# Side-chain substitutions in a minibinder against cytosolic iron-sulfur assembly component 2A

The binder covers a largely helical surface of metazoan cytosolic iron-sulfur assembly component 2A, where nonpolar side chains lie among polar and charged groups. All structures and binding outcomes described here come from computation, and none is a measurement.

Target sequence: MERVSGLLSRTLNRVLWLSGLFERGAARQPRIMEEKALEVYDLIRTIRDPEKPNTLEELEVVSESCVEVQEINEEDYLVIIRFTPTVPHCSLATLIGLCLRVKLQRCLPFKHKLEIYISEGTHSTEEDINKQINDKERVAAAMENPNLREIVEQCVLEPD

Starting design, 64 residues: PPSPPSDWLLDLFARQLERMVEDEGVSDEEFERAARLDLRMLSPDQQERFRRIVEELRERRRRR

Backbone model:
């Protein structure tokens, strides 16, 4: 399935090259962020749900519009992901947030800072979860737990 | 005294289950399914403590 993300990226670069849009570089900046967002989405869309035989894309937990990439500094990017868990269990939402973080830390080919938010609901539970999954020290401490690592690994494992 | 950084999962899960106990729309099956997922995500030491919390919450549900 590399065809979709890889083909799209290569096609866009080829079109830009052939049309002469590469000449100053400035015309490429918005497209570069869009390309990076698609790279992020391609990595997270195949993460598996821990309780259903489906991916996050199939369950509509994530979509292309959930991912935003901004440039912080030269070659340093902020990746923002907002996702919608299928059920209101905080443990499921937390697990999905951890899977997103692990998958991108492992696989994303550019330097980045990562912010992950749950979009569903309006109460303090979601605020608390968002605070925790964005705290690197707390995430690292939780991931020392082998039971949690096993579940996360099974969810983020690349298909075939 | 602040809890260990790794206990934030246990604390979060316990608060959620407690809210489920107070919600009459939540079935026993939904409660038990959530508790099972919570336990899977916790370390063995945390699981021992969390099982005691779950049993107390189970009793609270029965008395409602």
């Amino acid at each position: 399935m590399e065809r979709v993300s890889g083909l799209l990226s290569r096609t866009l670069n080829r079109v830009l090259w052939l049309s002469g849009l590469f000449e100053r570089g400035a015309a490429r900046q918005p497209r570069i962020m869009e390309e990076k967002a698609l790279e992020v989405y391609d990595l997270i869309r195949t993460i598996r749900d821990p309780e259903k035989p489906n991916t996050l894309e199939e369950l509509e937990v994530v979509s292309e519009s959930c991912v935003e990439v901004q440039e912080i500094n030269e070659e340093d990017y902020l990746v923002i992901i907002r996702f919608t868990p299928t059920v209101p269990h905080c443990s499921l939402a937390t697990l999905i947030g951890l899977c997103l973080r692990v998958k991108l830390q492992r696989c994303l080919p550019f330097k980045h800072k990562l912010e992950i938010y749950i979009s569903e609901g309006t109460h303090s539970t979601e605020e608390d979860i968002n605070k925790q999954i964005n705290d690197k020290e707390r995430v690292a401490a939780a991931m020392e737990n082998p039971n949690l690592r096993e579940i996360v690994e099974q969810c983020v494992l690349e298909p075939d | 005294p602040p809890s260990p950084p790794s206990d934030w999962l246990l604390d979060l899960f316990a608060r959620q289950l407690e809210r489920m106990v107070e919600d009459e729309g939540v079935s026993d099956e939904e409660f038990e399914r959530a508790a099972r997922l919570d336990l899977r995500m916790l370390s063995p030491d945390q699981q021992e403590r969390f099982r005691r919390i779950v049993e107390e919450l189970r009793e609270r549900r029965r008395r409602r």

The binder's first helix sets Trp8, Leu9, Leu12 and Phe13 against a patch that includes target Cys90, Ser91, Thr94, Ile129 and Ala142. Its second helix brings Leu37 and Met41 to target Ser91, Leu92, Leu95 and Leu148. Each candidate is made from, and compared with, the working design, the best one so far. Residues belong to the binder unless assigned to the target.

## 1. Arg15Met, Leu42Tyr and Gln46Arg

This candidate is predicted to bind far worse than the starting design, and the model cannot place it reliably. Methionine cannot keep the salt bridge between Arg15 and target Asp128, a possible cause. However, the substitutions also alter Leu42, whose backbone bonds to target Asn147, and the peripheral Gln46.

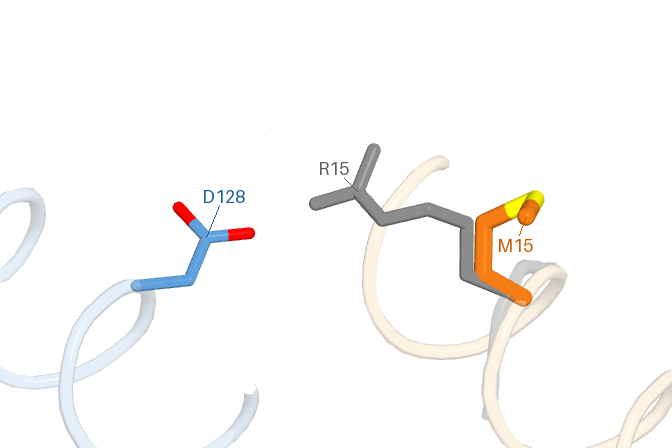
Arg15Met near target Asp128, overlaid on the earlier design's pose, with the old side chain gray, the new one orange and target residues blue. In every panel, a dashed line is a polar contact in that particular model; the description keeps to bonds found in a majority of the models.

## 2. Arg40Glu, Leu42Ala and Ser43Thr

The predicted effect is strongly negative, and no dependable complex emerges. Arg40 originally rests against target Ile151, and the loop holding Leu42 and Ser43 runs past target Asn145 and Asn147. Reversing a charge or shrinking the leucine could unsettle this region, but their effects cannot be separated.

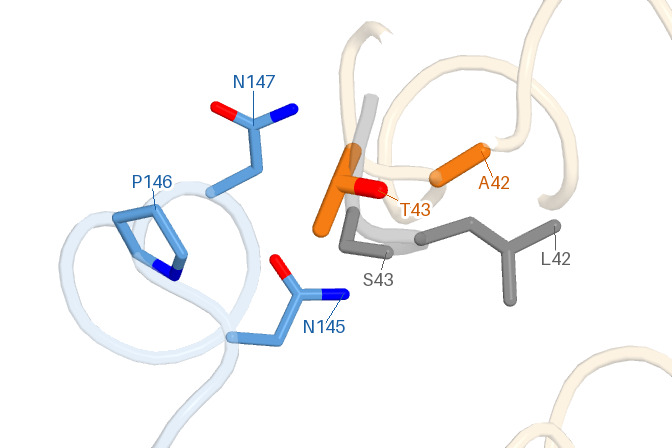
Ser43Thr and Leu42Ala beside target Asn145, Pro146 and Asn147.

## 3. Phe13Lys and Arg15Lys

The double substitution scores far below the working design, leaving the binding mode uncertain. Lysine at 13 replaces an aromatic ring lying on target Ser91 with a charge that is costly to bury. At 15 it preserves the charge, though perhaps not the geometry of the bridge to target Asp128.

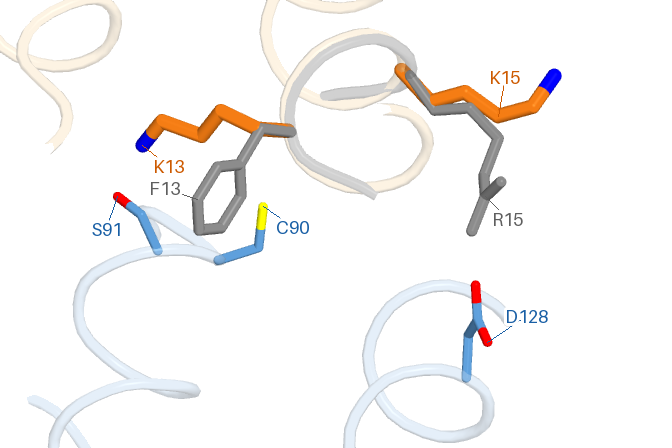
Phe13Lys and Arg15Lys on the earlier design's pose, with target Cys90, Ser91 and Asp128.

## 4. Asp38Ser, Met41Tyr and Ser43Leu

By the model, this candidate is less likely to bind. Tyr41 keeps the methionine's contacts, reaches target Ile151 and hydrogen-bonds to target Glu51, which also gains a salt bridge from Arg40. Leu43 meets target Asn145. Meanwhile, Ser38 gives up the aspartate's hydrogen bond to target Ser91, and Leu42 loses its backbone bond to target Asn147. The bulkier residues may displace the loop.

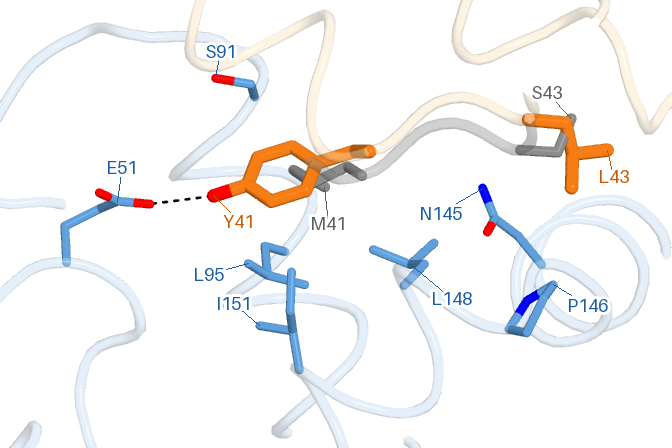
Met41Tyr and Ser43Leu among target Glu51, Ser91, Leu95, Asn145, Leu148 and Ile151.

## 5. Pro5Val, Phe13Leu and Arg15Asn

Predicted binding is much worse, with no trustworthy placement. Pro5 only grazes target Ala141, whereas the other substitutions remove the ring on target Ser91 and the charge facing target Asp128. Replacing Arg15 again accompanies a large decline, although never as the sole change.

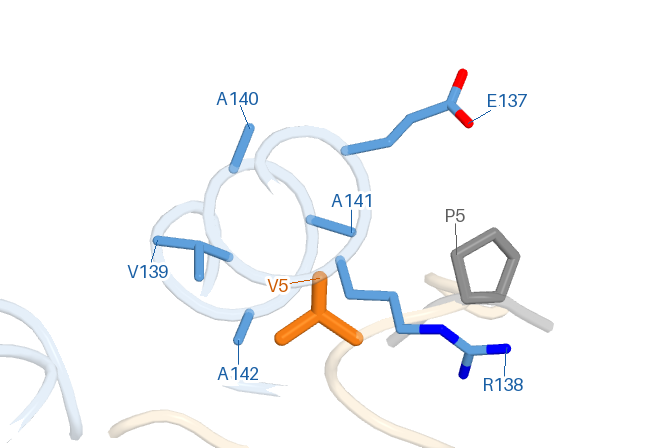
Pro5Val, superimposed on the earlier design's pose, along target Glu137 to Ala142.

## 6. Leu9Tyr and Phe13Gly

This pair scores below the working design. Tyr9 leaves target Ala142 for target Ser91 and Thr94, hydrogen-bonding to the serine's backbone, while Gly13 retains almost no contact. Leu37 shifts from target Ser91 and Leu92 to target His89, where Ala34 gains a backbone bond. The tyrosine seemingly cannot compensate for the lost ring, and glycine may also weaken the helix.

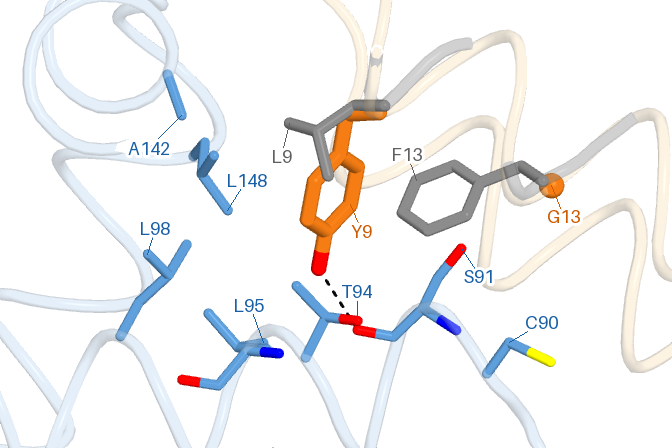
Leu9Tyr and Phe13Gly facing target Cys90, Ser91, Thr94 and Ala142.

## 7. Glu48Arg

This single substitution makes binding far less likely, by the model, which finds no convincing pose. Glu48 lies in the third helix and has no persistent contact with the target, so the contacts do not explain the result. The charge reversal might disturb the binder's own fold.

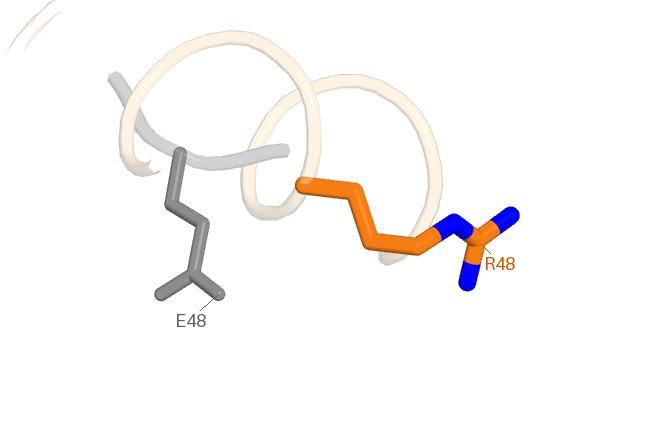
Glu48Arg, with no target residue close enough to be drawn.

## 8. Asp38Ser

On its own, Asp38Ser is predicted to bind better and gives the new working design. The hydrogen bond to target Ser91 fades to a glancing contact, while Met41 extends its packing to target Thr94. A small neutral residue may spare the cost of stripping water from a carboxylate. The decline in candidate 4 therefore probably involves its other substitutions.

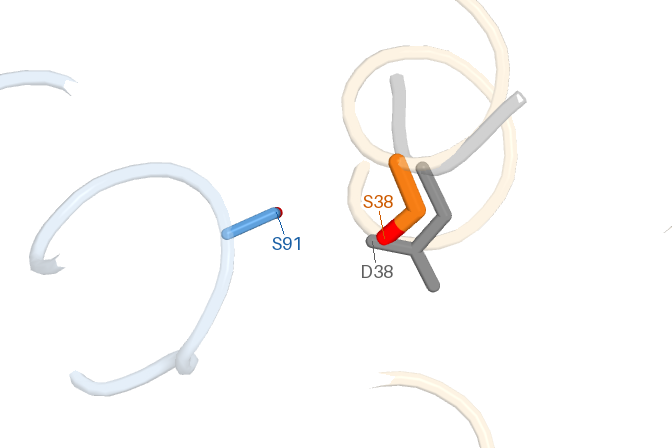
Asp38Ser opposite target Ser91.

## 9. Gln16Asp and Pro44Asp

The predicted effect is positive, and both substitutions are carried forward. Asp16 keeps the glutamine's contact with target Cys90, adds a hydrogen bond to its backbone and reaches target His89, as does Met20. At the start of the third helix, Asp44 hydrogen-bonds to target Asn147, which proline only brushed. Either short polar side chain could account for the gain.

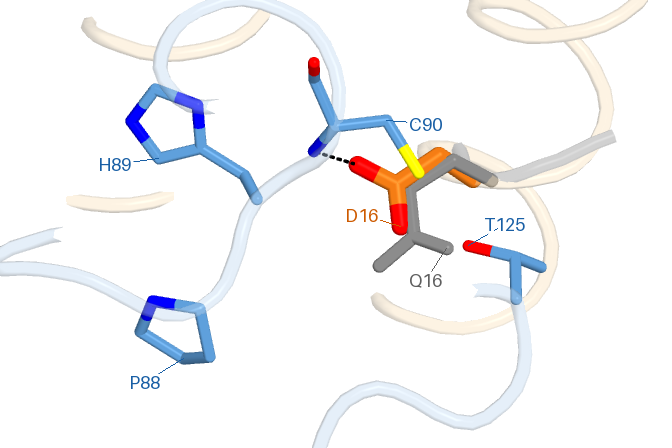
Gln16Asp with target Pro88, His89, Cys90 and Thr125.

## 10. Ser3Trp, Arg19Glu and Leu37Asp

The candidate is predicted to bind worse. Trp3 finds no lasting partner, and Glu19 exchanges the arginine's hydrogen bond to target Ser124 for one to target Thr125. Asp37 abandons the leucine's packing on target Pro50, Ser91 and Leu92 and puts a negative charge near target Glu51, a plausible source of repulsion. Met41 also loses target Thr94.

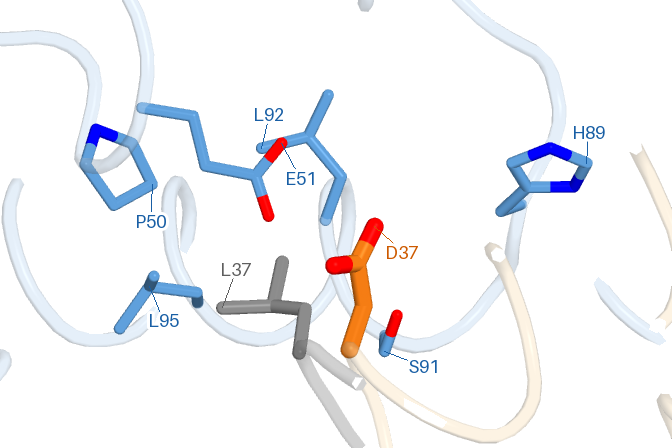
Leu37Asp amid target Pro50, Glu51, Ser91 and Leu92.

## 11. Ser43Thr

Ser43Thr scores level with the working design and is not retained. Threonine, larger by a methyl group, rests on target Asn145, which serine hardly reaches, but this contact brings no evident benefit.

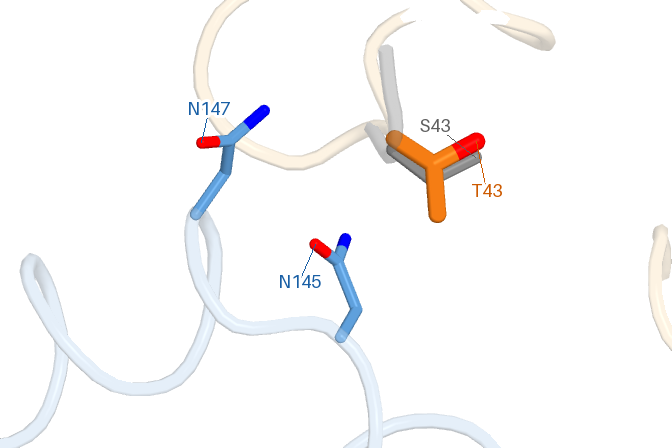
Ser43Thr next to target Asn145 and Asn147.

## 12. Phe13Met and Leu37Glu

Binding becomes less likely, according to the model. Met13 preserves the contacts with target Cys90 and Ser91, and Leu12 gains one with target Asp128. Glu37, however, trades the leucine's packing for a position against the like-charged target Glu51. The parallel with candidate 10 implicates an acid at 37, though neither candidate isolates it.

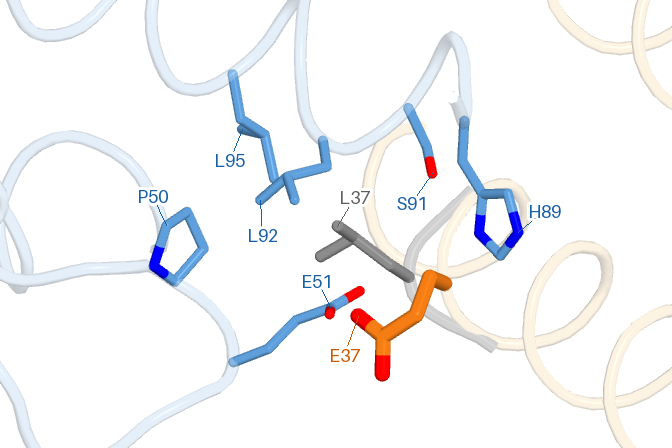
Leu37Glu near target Pro50, Glu51, Ser91 and Leu92.

## 13. Val21Ala

The predicted effect is neutral, so Val21 stays. Neither side chain at this first-helix position engages the target steadily, and a new contact between Phe13 and target Thr94 makes no appreciable difference.

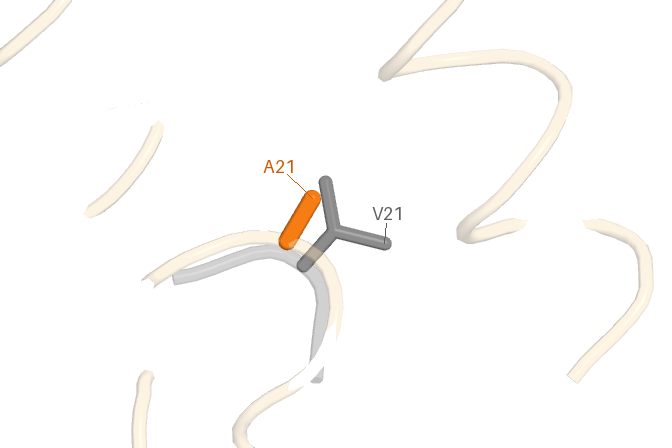
Val21Ala, with no target residue within drawing range.

## 14. Asp7Glu, Glu24Pro and Arg64Gln

This candidate scores above the working design and replaces it. None of these positions holds a steady target contact before or after substitution, and the only addition is a backbone hydrogen bond from Ser3 to target Arg138. The benefit may be indirect, since glutamate generally suits a helix better than aspartate and proline can stiffen a loop.

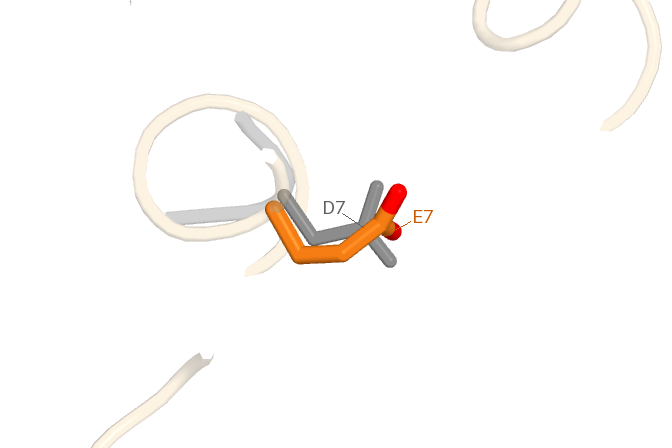
Asp7Glu, with no target residue near enough to appear.

## 15. Ser38Asp and Ser43Thr

The model predicts worse binding for this pair. Asp38 restores the hydrogen bond to target Ser91 and Thr43 meets target Asn145, but Leu9 loses target Ala142 and Arg33 loses its salt bridge to target Glu51. Since Ser43Thr alone was neutral in an earlier background, the aspartate is the likelier cause, consistent with candidate 8.

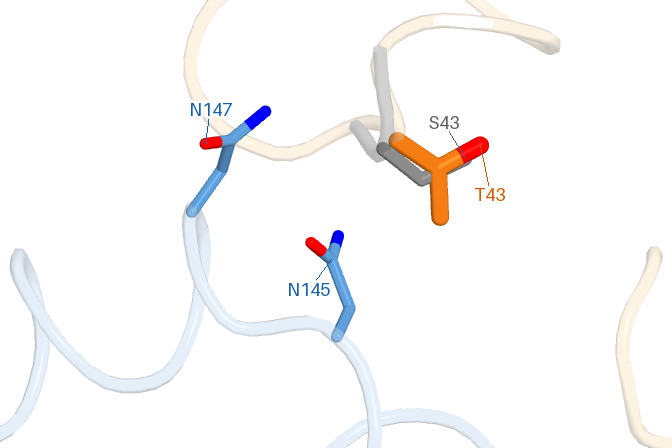
Ser43Thr alongside target Asn145 and Asn147.

## 16. Arg19Leu and Leu42Thr

The predicted effect is negative. Arg19 has no steady partner in the current working design, and Leu19 merely skims target Ser124 and Thr125. Thr42 keeps the backbone bond to target Asn147, while Phe13 gains target Thr94. These contacts leave the decline unexplained, although Leu42 may support the binder's loop from within.

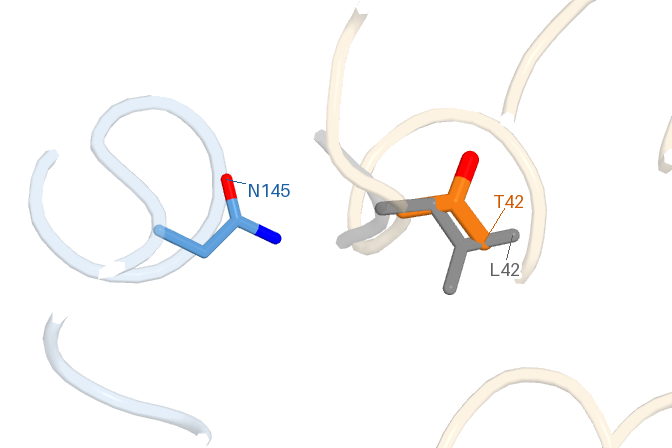
Leu42Thr near target Asn145.

## 17. Leu9Lys and Arg40Tyr

This candidate scores far below the working design. Lys9 contacts target Ala142 and Leu148, bringing a charge into nonpolar surroundings. Tyr40 replaces the arginine's light contacts with packing on target Ile151 and hydrogen bonds to target Asn147 and Glu150. The backbone bond of Leu42 moves from target Asn147 to target Asn145, and the Arg33 bridge to target Glu51 disappears. Charge burial and this rearrangement may outweigh the new bonds.

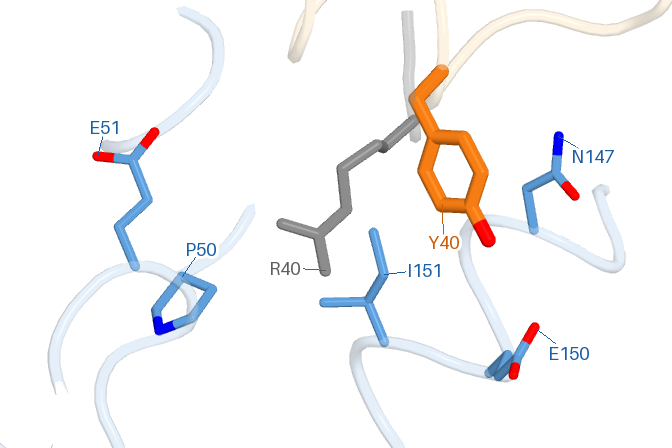
Arg40Tyr with target Pro50, Glu51, Asn147, Glu150 and Ile151.

## What the target asks of a binder

The best design is candidate 14, which carries Asp7Glu, Gln16Asp, Glu24Pro, Asp38Ser, Pro44Asp and Arg64Gln. It is predicted to bind far better than the starting design, with a confidently modelled interface.

Final design: PPSPPSEWLLDLFARDLERMVEDPGVSDEEFERAARLSLRMLSDDQQERFRRIVEELRERRRRQ

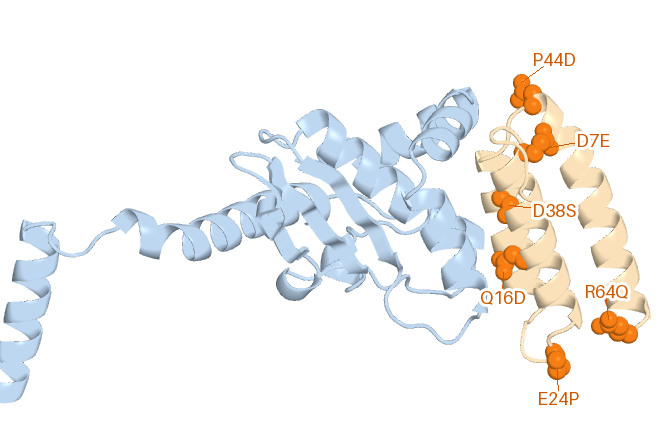
The final complex, with the target pale blue, the binder pale orange and side chains that differ from the start as orange spheres.

The predictions favor a hydrophobic center made of Trp8, Leu9, Leu12, Phe13, Leu37 and Met41, although none of these is tested alone and Trp8 and Leu12 are never varied. Around it, they favor arginines at 15 and 33 facing target Asp128 and Glu51, and a loop that keeps the backbones of Met41 and Leu42 bonded to target Asn145 and Asn147. Aspartates at 16 and 44, supported as a pair, supply hydrogen bonds to target Cys90 and Asn147. Position 38 does better with small, neutral serine than with aspartate.

The model argues against acids at 37, charges at 9 or 13, replacement of Arg15 or Leu42, and arginine in place of Glu48. Extra contacts are a poor guide to predicted binding when they come at the expense of this arrangement.